# Fitting a helical minibinder to a conserved phage C-terminal domain

A tyrosine, flanked in the sequence by a lysine and a nearby arginine, stood out in the site on the target, a conserved phage C-terminal domain-containing protein from Sporosarcina. Its ring offered a flat surface and a hydrogen-bonding hydroxyl amid positive charges. The binder was a helical miniprotein of 89 residues.

Target sequence: ELDVVSVIDYLNDKTTKQFNASSKATARLVTARLREGYSVFDCQKVIDTKAREWLDDPRWQKYLRPSTLFNATNFENYLEESRGIKSPASGPPKPFELDFSKGET

Starting binder sequence: SEEKRELRRLIREAREATEEIKEIKNLKEAKRFFKRVYKKYNPKLWRYLEMMDNEELAELIEEFDDAFWLFVTEAEEVEKRLREEEARQ

Modelled complex:
């Protein structure tokens, strides 16, 4: 709970947006990443990486939101980007990137 | 407006899907249900996110985003639970 608030406050501070840490979907998205063993610091790195890429882009800054950043597939990709393991995709994010394929197994 | 009516319907349907997936007891069935709902509603959410600048729609779009992603997180919990149950079998 405190970690979720900390993550969302960081996102709001970085983006000048007003996402609600008490939203059930937002809380569950962030909590799920934390239960998988990622840290608040990992979440902050994801926010920093994508804010650097998207915040000044009028077309794509709207995707700086919890549902985009903290879903399982995107979070792992963006964290790898923050660590230099994966290059950002050319251009803006693809709208249909999320694939629940991890649940297929 | 037509968009408001559609958004209200989408929100209701996403919430209904959240309740429906909780009742699925078979892992493969839950995965198929998730894929159908995701494929149907995810493109609609992305299309409406393009319209977030429209102040008349913004609150409903946020509500749809919230309802849809609540469904996604519920689907993840259901699949985790069912996978654990099958592993103990």
């Amino acid at each position: 709970e405190l970690d979720v608030v900390s993550v969302i406050d960081y996102l709001n501070d970085k983006t000048t947006k007003q996402f609600n840490a008490s939203s059930k979907a937002t809380a569950r998205l962030v909590t799920a990443r934390l239960r998988e063993g990622y840290s608040v610091f990992d979440c902050q790195k994801v926010i920093d990486t994508k804010a650097r890429e998207w915040l000044d882009d009028p077309r794509w800054q709207k995707y700086l939101r919890p549902s985009t950043l903290f879903n399982a597939t995107n979070f792992e990709n963006y964290l790898e980007e923050s660590r230099g393991i994966k290059s950002p995709a050319s251009g803006p994010p693809k709208p249909f990137e999320l694939d629940f394929s991890k649940g297929e197994t | 407006s037509e968009e408001k009516r559609e958004l209200r319907r989408l929100i209701r349907e996403a919430r209904e899907a959240t309740e429906e997936i909780k009742e699925i007891k078979n892992l493969k069935e839950a995965k198929r249900f998730f894929k159908r709902v995701y494929k149907k509603y995810n493109p609609k959410l992305w299309r409406y996110l393009e319209m977030m600048d429209n102040e008349e729609l913004a609150e409903l779009i946020e509500e749809f985003d919230d309802a849809f992603w609540l469904f996604v997180t519920e689907a993840e919990e259901v699949e985790k639970r069912l996978r654990e149950e099958e592993a103990r079998q």

Binding was never measured; every structure and effect described here was computed by a model that predicts protein structures.

In the starting complex, binder helix 2 lay against that tyrosine, Y63, and the target's C-terminal stretch from P95 to E104. Binder helix 3 laid W69, L70 and T73 over a patch that included target A25 and L29, while its acidic side chains paired with target R28, R35 and R65. Each mutant was made from the running best, initially the starting design, and compared with it.

## 1. M52D

Binder M52, a loop residue that only grazed target R65, was changed to aspartate. The mutation was predicted to leave binding about the same and was not kept. D52 rested against target K62, and binder A30 gained contact with target F100. An acid plausibly suited this basic neighborhood, but it formed no salt bridge.

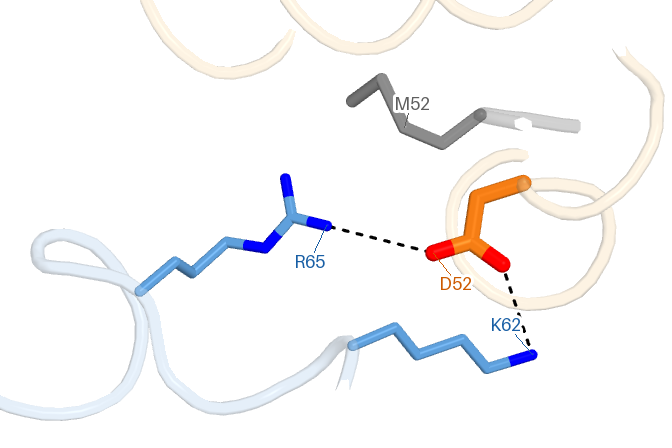
M52D beside target K62 and R65, with the old side chain in gray, the new one in orange and target residues in blue. Dashes in these pictures mark polar contacts in a single prediction; the description keeps to bonds found in a majority of the models.

## 2. E76S

Serine replaced E76 in binder helix 3, where the glutamate made only glancing contact with target R33 and A72. This was predicted to destabilize the complex severely, and the mutant was discarded. The binder could no longer be placed with confidence. The sparse original contacts did not explain so large an effect, although longer-range attraction to target R33 may have mattered.

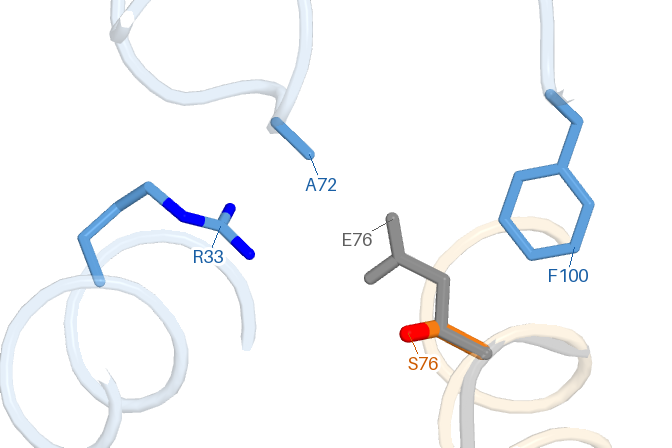
E76S overlaid on the earlier design's pose, with target R33, A72 and F100.

## 3. E76M

The same glutamate, at the fringe of target R33 and A72, next became methionine. Binding was predicted to weaken greatly, so E76 stayed. Again no reliable arrangement of the two chains emerged. Since neither a small polar residue nor a long nonpolar one could substitute, the negative charge was probably the relevant property.

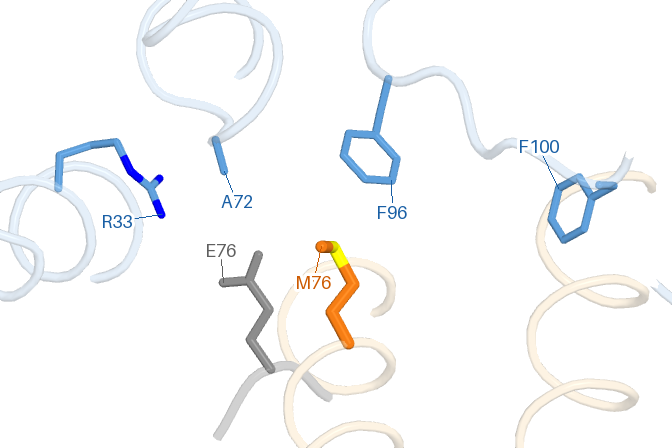
E76M with target R33, A72, F96 and F100.

## 4. L49E

L49 in binder helix 2, which lay against target Y63 and R65, was mutated to glutamate. The change was predicted to destabilize the complex and was dropped. The binding geometry became uncertain. Despite the nearby arginine, this position seemed to need a hydrocarbon surface, perhaps because a carboxylate is costly to strip of water beside an aromatic ring.

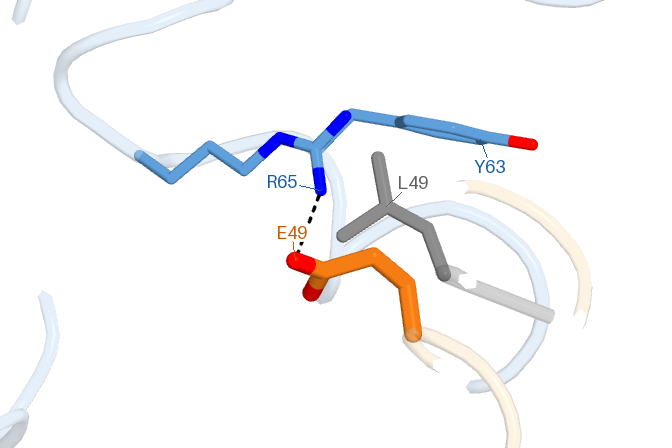
L49E near target Y63 and R65.

## 5. E79V

Valine took the place of E79, a residue of binder helix 3 that leaned on target F100. The mutation was predicted to strengthen binding, and this mutant became the running best. V79 itself had no persistent contact with the target, but binder K31 gained a salt bridge to target E104. The benefit may have been indirect: removing an acid could have helped the target's acidic tail settle against the binder.

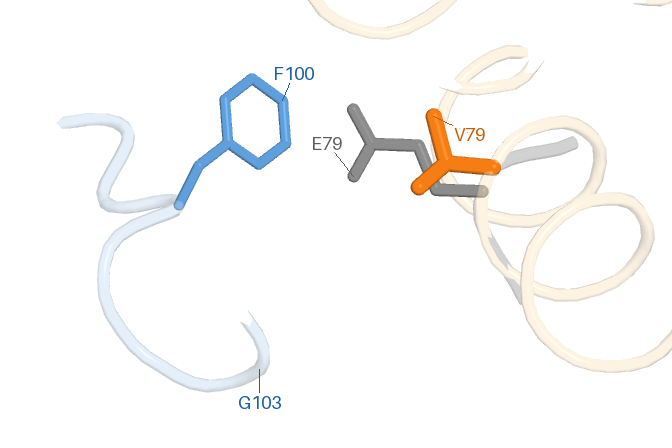
E79V with target F100 and G103.

## 6. M52Q

With V79 in place, binder loop residue M52, still just brushing target R65, became glutamine. The substitution was predicted to weaken binding and was not retained. Q52 formed a hydrogen bond to target R65, but the salt bridge between binder K31 and target E104 disappeared. The new bond, presumably competing with water, may have been worth less than the distant ion pair.

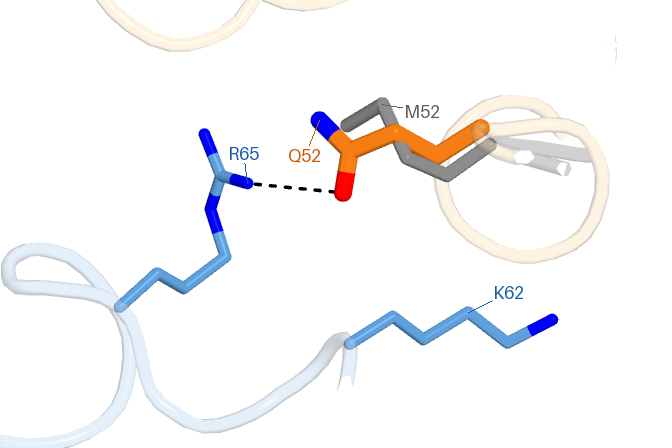
M52Q beside target K62 and R65.

## 7. D66G

D66 in binder helix 3 lightly touched target S23, A25 and T26, and was reduced to glycine. This mutation was predicted to destabilize the complex, leaving the running best as it was. G66 kept only a faint contact with target A25. Glycine removed a polar group and tends to loosen helices, and either effect could have contributed.

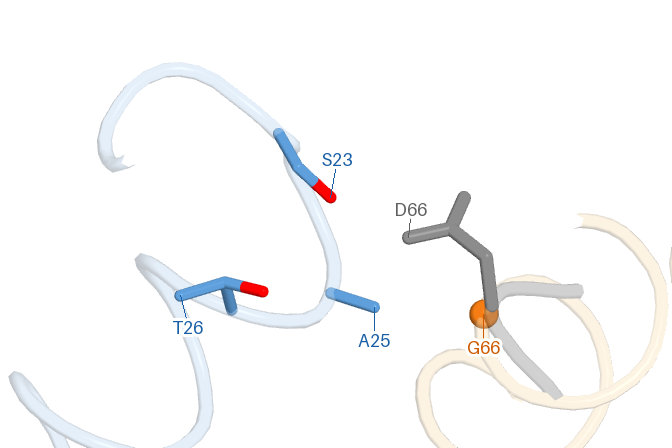
D66G with target S23, A25 and T26.

## 8. F34K

Lysine was substituted for F34 of binder helix 2, whose ring sat against target L98 and F100. Predicted binding hardly changed, and phenylalanine was retained. K34 gave up those hydrophobic contacts and only skimmed target E104. Either the ring contributed little, or attraction to the acidic tail made up for its loss.

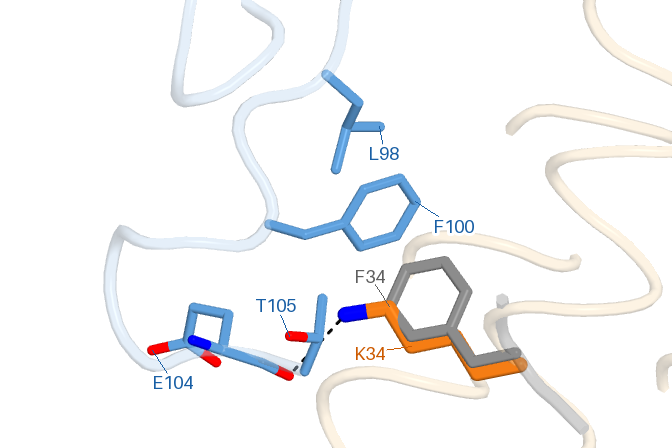
F34K among target L98, F100, E104 and T105.

## 9. M52F and E74R

This mutant combined phenylalanine at binder loop position 52, where methionine grazed target R65, with arginine at helix 3 position 74, where glutamate formed a salt bridge to target R28. Together they were predicted to weaken binding sharply, and neither was kept. The model found no dependable placement for the binder. Repulsion between binder R74 and target R28 was a likely cause, but the effect of the bulky F52 could not be separated from it.

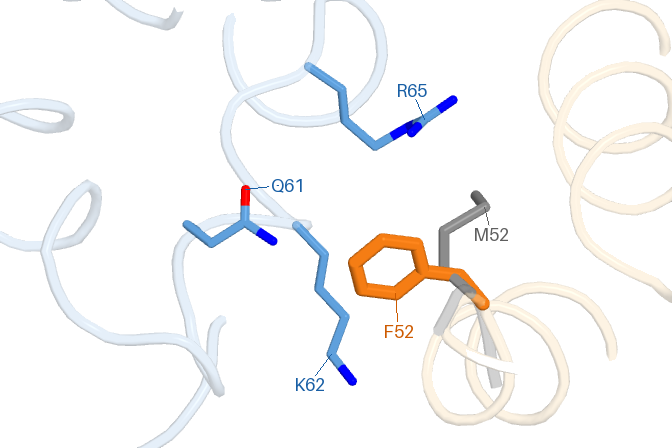
M52F superimposed on the earlier design's pose, with target Q61, K62 and R65.

## 10. T73I

T73 in binder helix 3, nestled against target R28 and L29, became isoleucine. The complex was predicted to be about as stable as before, so the running best stood. I73 touched the same residues. Both side chains are β-branched, and the position apparently accepted the loss of the hydroxyl without rewarding the extra bulk.

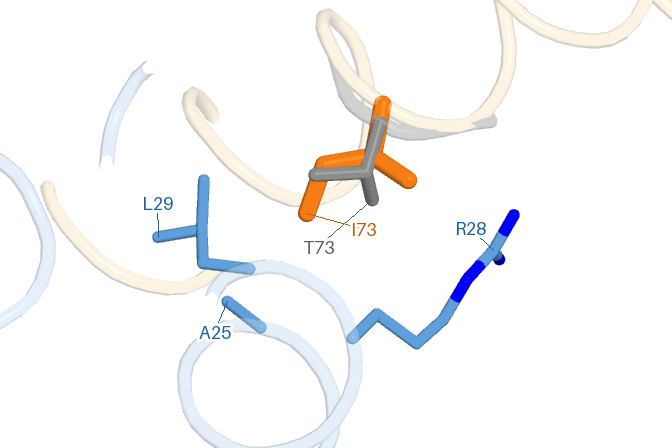
T73I with target A25, R28 and L29.

## 11. L49G and E77K

Binder L49 in helix 2, then resting on target R65, became glycine, while E77 in helix 3, marginally in contact with target R35, became lysine. The pair was predicted to destabilize the complex greatly and was set aside. No trustworthy docked structure resulted. Glycine removed a nonpolar side chain and lysine brought positive charge toward an arginine; either or both could have been responsible.

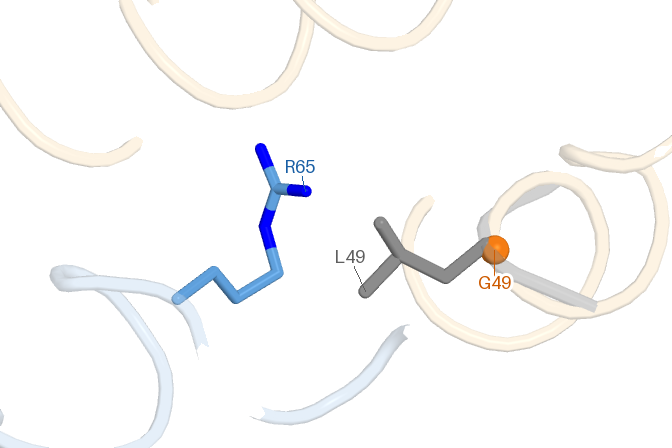
L49G laid over the earlier design's pose, with target R65.

## 12. L49R

Binder L49, in contact with target R65, was next changed alone to arginine. This was predicted to weaken binding by a wide margin, and leucine remained. The binder's position on the target was left unresolved. Repulsion from target R65 probably contributed, but glutamate had also been unfavorable here, which suggested a need for nonpolar packing over either charge.

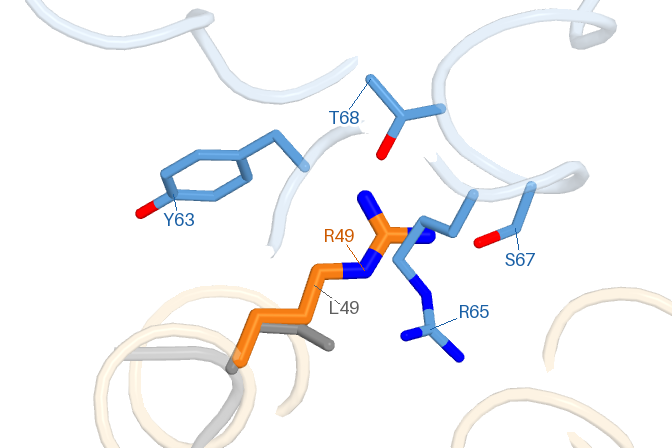
L49R overlaid on the earlier design's pose, with target Y63, R65, S67 and T68.

## 13. W46Y

Tyrosine replaced W46 in binder helix 2, where the indole lay against target Y63, P93, K94 and P95. The exchange was predicted to stabilize the complex, and it joined E79V in the running best. Y46 kept contact with target Y63 and P95, while binder K35 now reached target L98. Aromatic rings pair well with prolines, and the smaller ring may have preserved that packing while letting the target's loop lie closer along the helix.

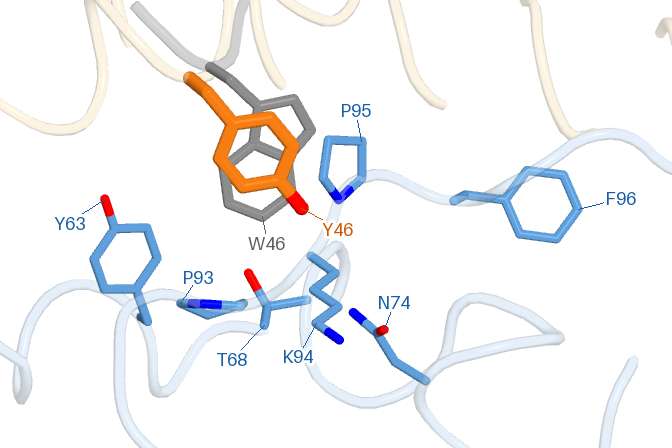
W46Y with target Y63 and the segment from P93 to F96.

## 14. F34L

Binder F34, still against target L98 and F100, was changed to leucine. The mutation was predicted neither to strengthen nor to weaken binding appreciably, and it was not carried forward. L34 held on to target F100 alone. Taken with the lysine mutant, this suggested that position 34 did not require an aromatic ring.

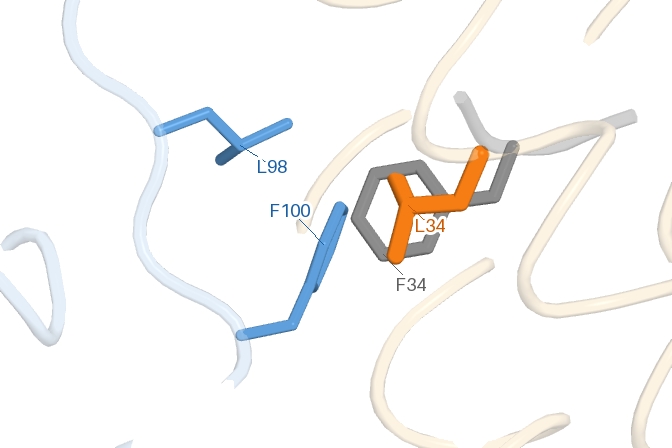
F34L beside target L98 and F100.

## 15. L70K

L70 in binder helix 3 covered target K24 and A25 and was mutated to lysine. The change was predicted to destabilize the complex strongly and was rejected. The chains no longer adopted a well-defined arrangement. Lysine probably spoiled a close nonpolar fit while placing positive charge near target K24 and R28.

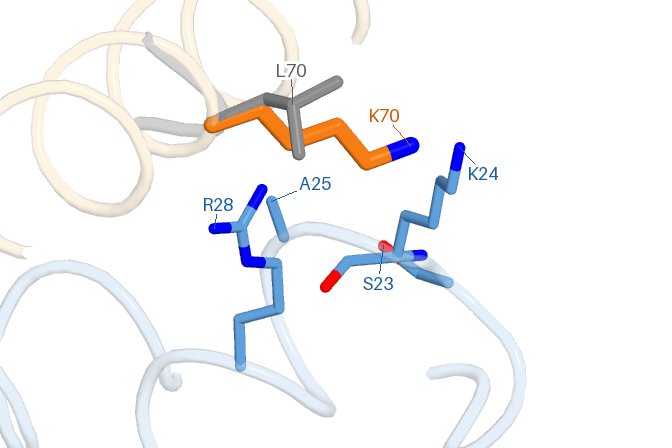
L70K superimposed on the earlier design's pose, with target S23, K24, A25 and R28.

## 16. L70D and E77W

Two residues of binder helix 3 changed together: L70, lying on target K24 and A25, became aspartate, and E77, then in a salt bridge with target R35, became tryptophan. Binding was predicted to weaken drastically, so the running best was unchanged. D70 made a hydrogen bond to the backbone of target A25, and W77 found no lasting partner. That bond seemingly could not repay the lost packing and ion pair, though each mutation's share was unknown.

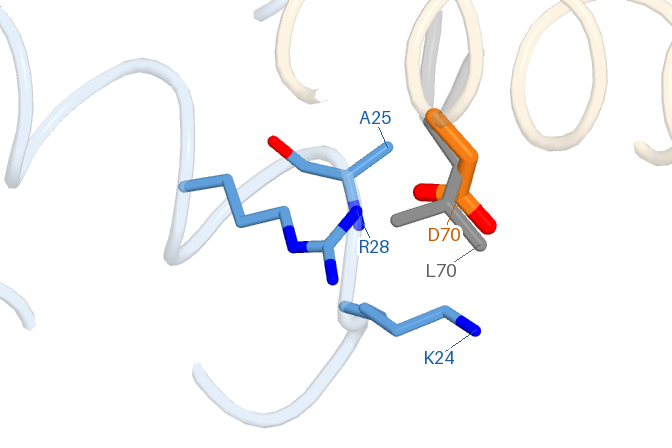
L70D with target K24, A25 and R28.

## 17. L49I and T73V

Isoleucine replaced binder L49, which contacted target Y63 and R65 from helix 2, and valine replaced binder T73, which contacted target R28 and L29 from helix 3. The combination was predicted to strengthen binding, and both mutations entered the running best. I49 lay against target K62 and Y63, V73 kept the threonine's partners, and binder E50 gained packing against target R59 and Y63. Modest reshaping with nonpolar side chains may have improved the fit. Neither mutation was tested alone, so the credit belonged to the pair.

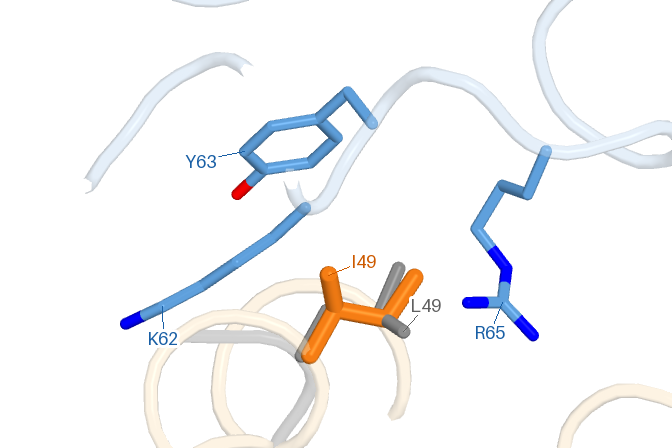
L49I with target K62, Y63 and R65.

## 18. N42V

N42 in binder helix 2, in light contact with target P95 and F96, became valine. This was predicted to destabilize the complex, and asparagine was kept. V42 pressed against target P95 and binder Y46 reached target K94, but binder E50 lost its packing against target R59. Closer contact with the loop may have come at the expense of the neighboring patch.

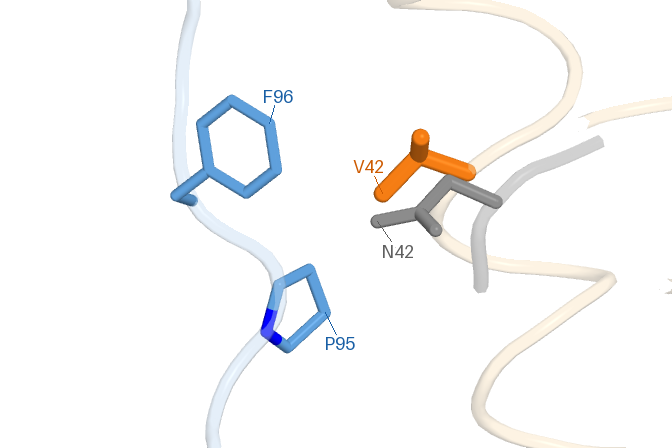
N42V beside target P95 and F96.

## The final design

The best design overall was mutant 17, which carried W46Y, L49I, T73V and E79V.

Final binder sequence: SEEKRELRRLIREAREATEEIKEIKNLKEAKRFFKRVYKKYNPKLYRYIEMMDNEELAELIEEFDDAFWLFVVEAEEVVKRLREEEARQ

Relative to the start, these mutations together were predicted to strengthen binding greatly, and the interface was modelled with confidence.

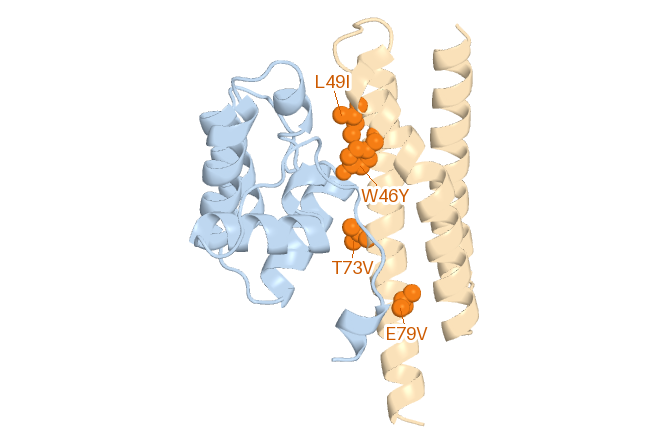
The whole final complex, with the target in pale blue, the binder in pale orange and side chains that differ from the start as orange spheres.

## What this target wants from a binder

The predictions favored two nonpolar patches bordered by acids. Around target Y63, they favored tyrosine over tryptophan at binder position 46 and a branched aliphatic residue at 49. Across target K24, A25, R28 and L29, they favored leucine at binder position 70 and accepted β-branched residues at 73. Binder W69 also lay against target L29, S67 and N71, but was never varied.

The acidic border matched the target's basic surface. In the final model, binder E50 paired with target R59, binder D53 with target K62, binder E62 and D65 with target R65, and binder E74 and E77 with target R28, though none of these acids was mutated alone. The predictions also favored keeping binder N42, D66 and especially E76, despite their slight contacts. Near the target's acidic tail, binder position 34 was tolerant, and valine was preferred to glutamate at 79.

The predictions argued against either charge at binder position 49, lysine at 70, glutamine at 52 and glycine at 66. Every double mutant that removed binder E74 or E77 was also strongly disfavored. The changes they rewarded in the nonpolar patches adjusted side-chain shape and left the acids facing the target's arginines and lysines in place.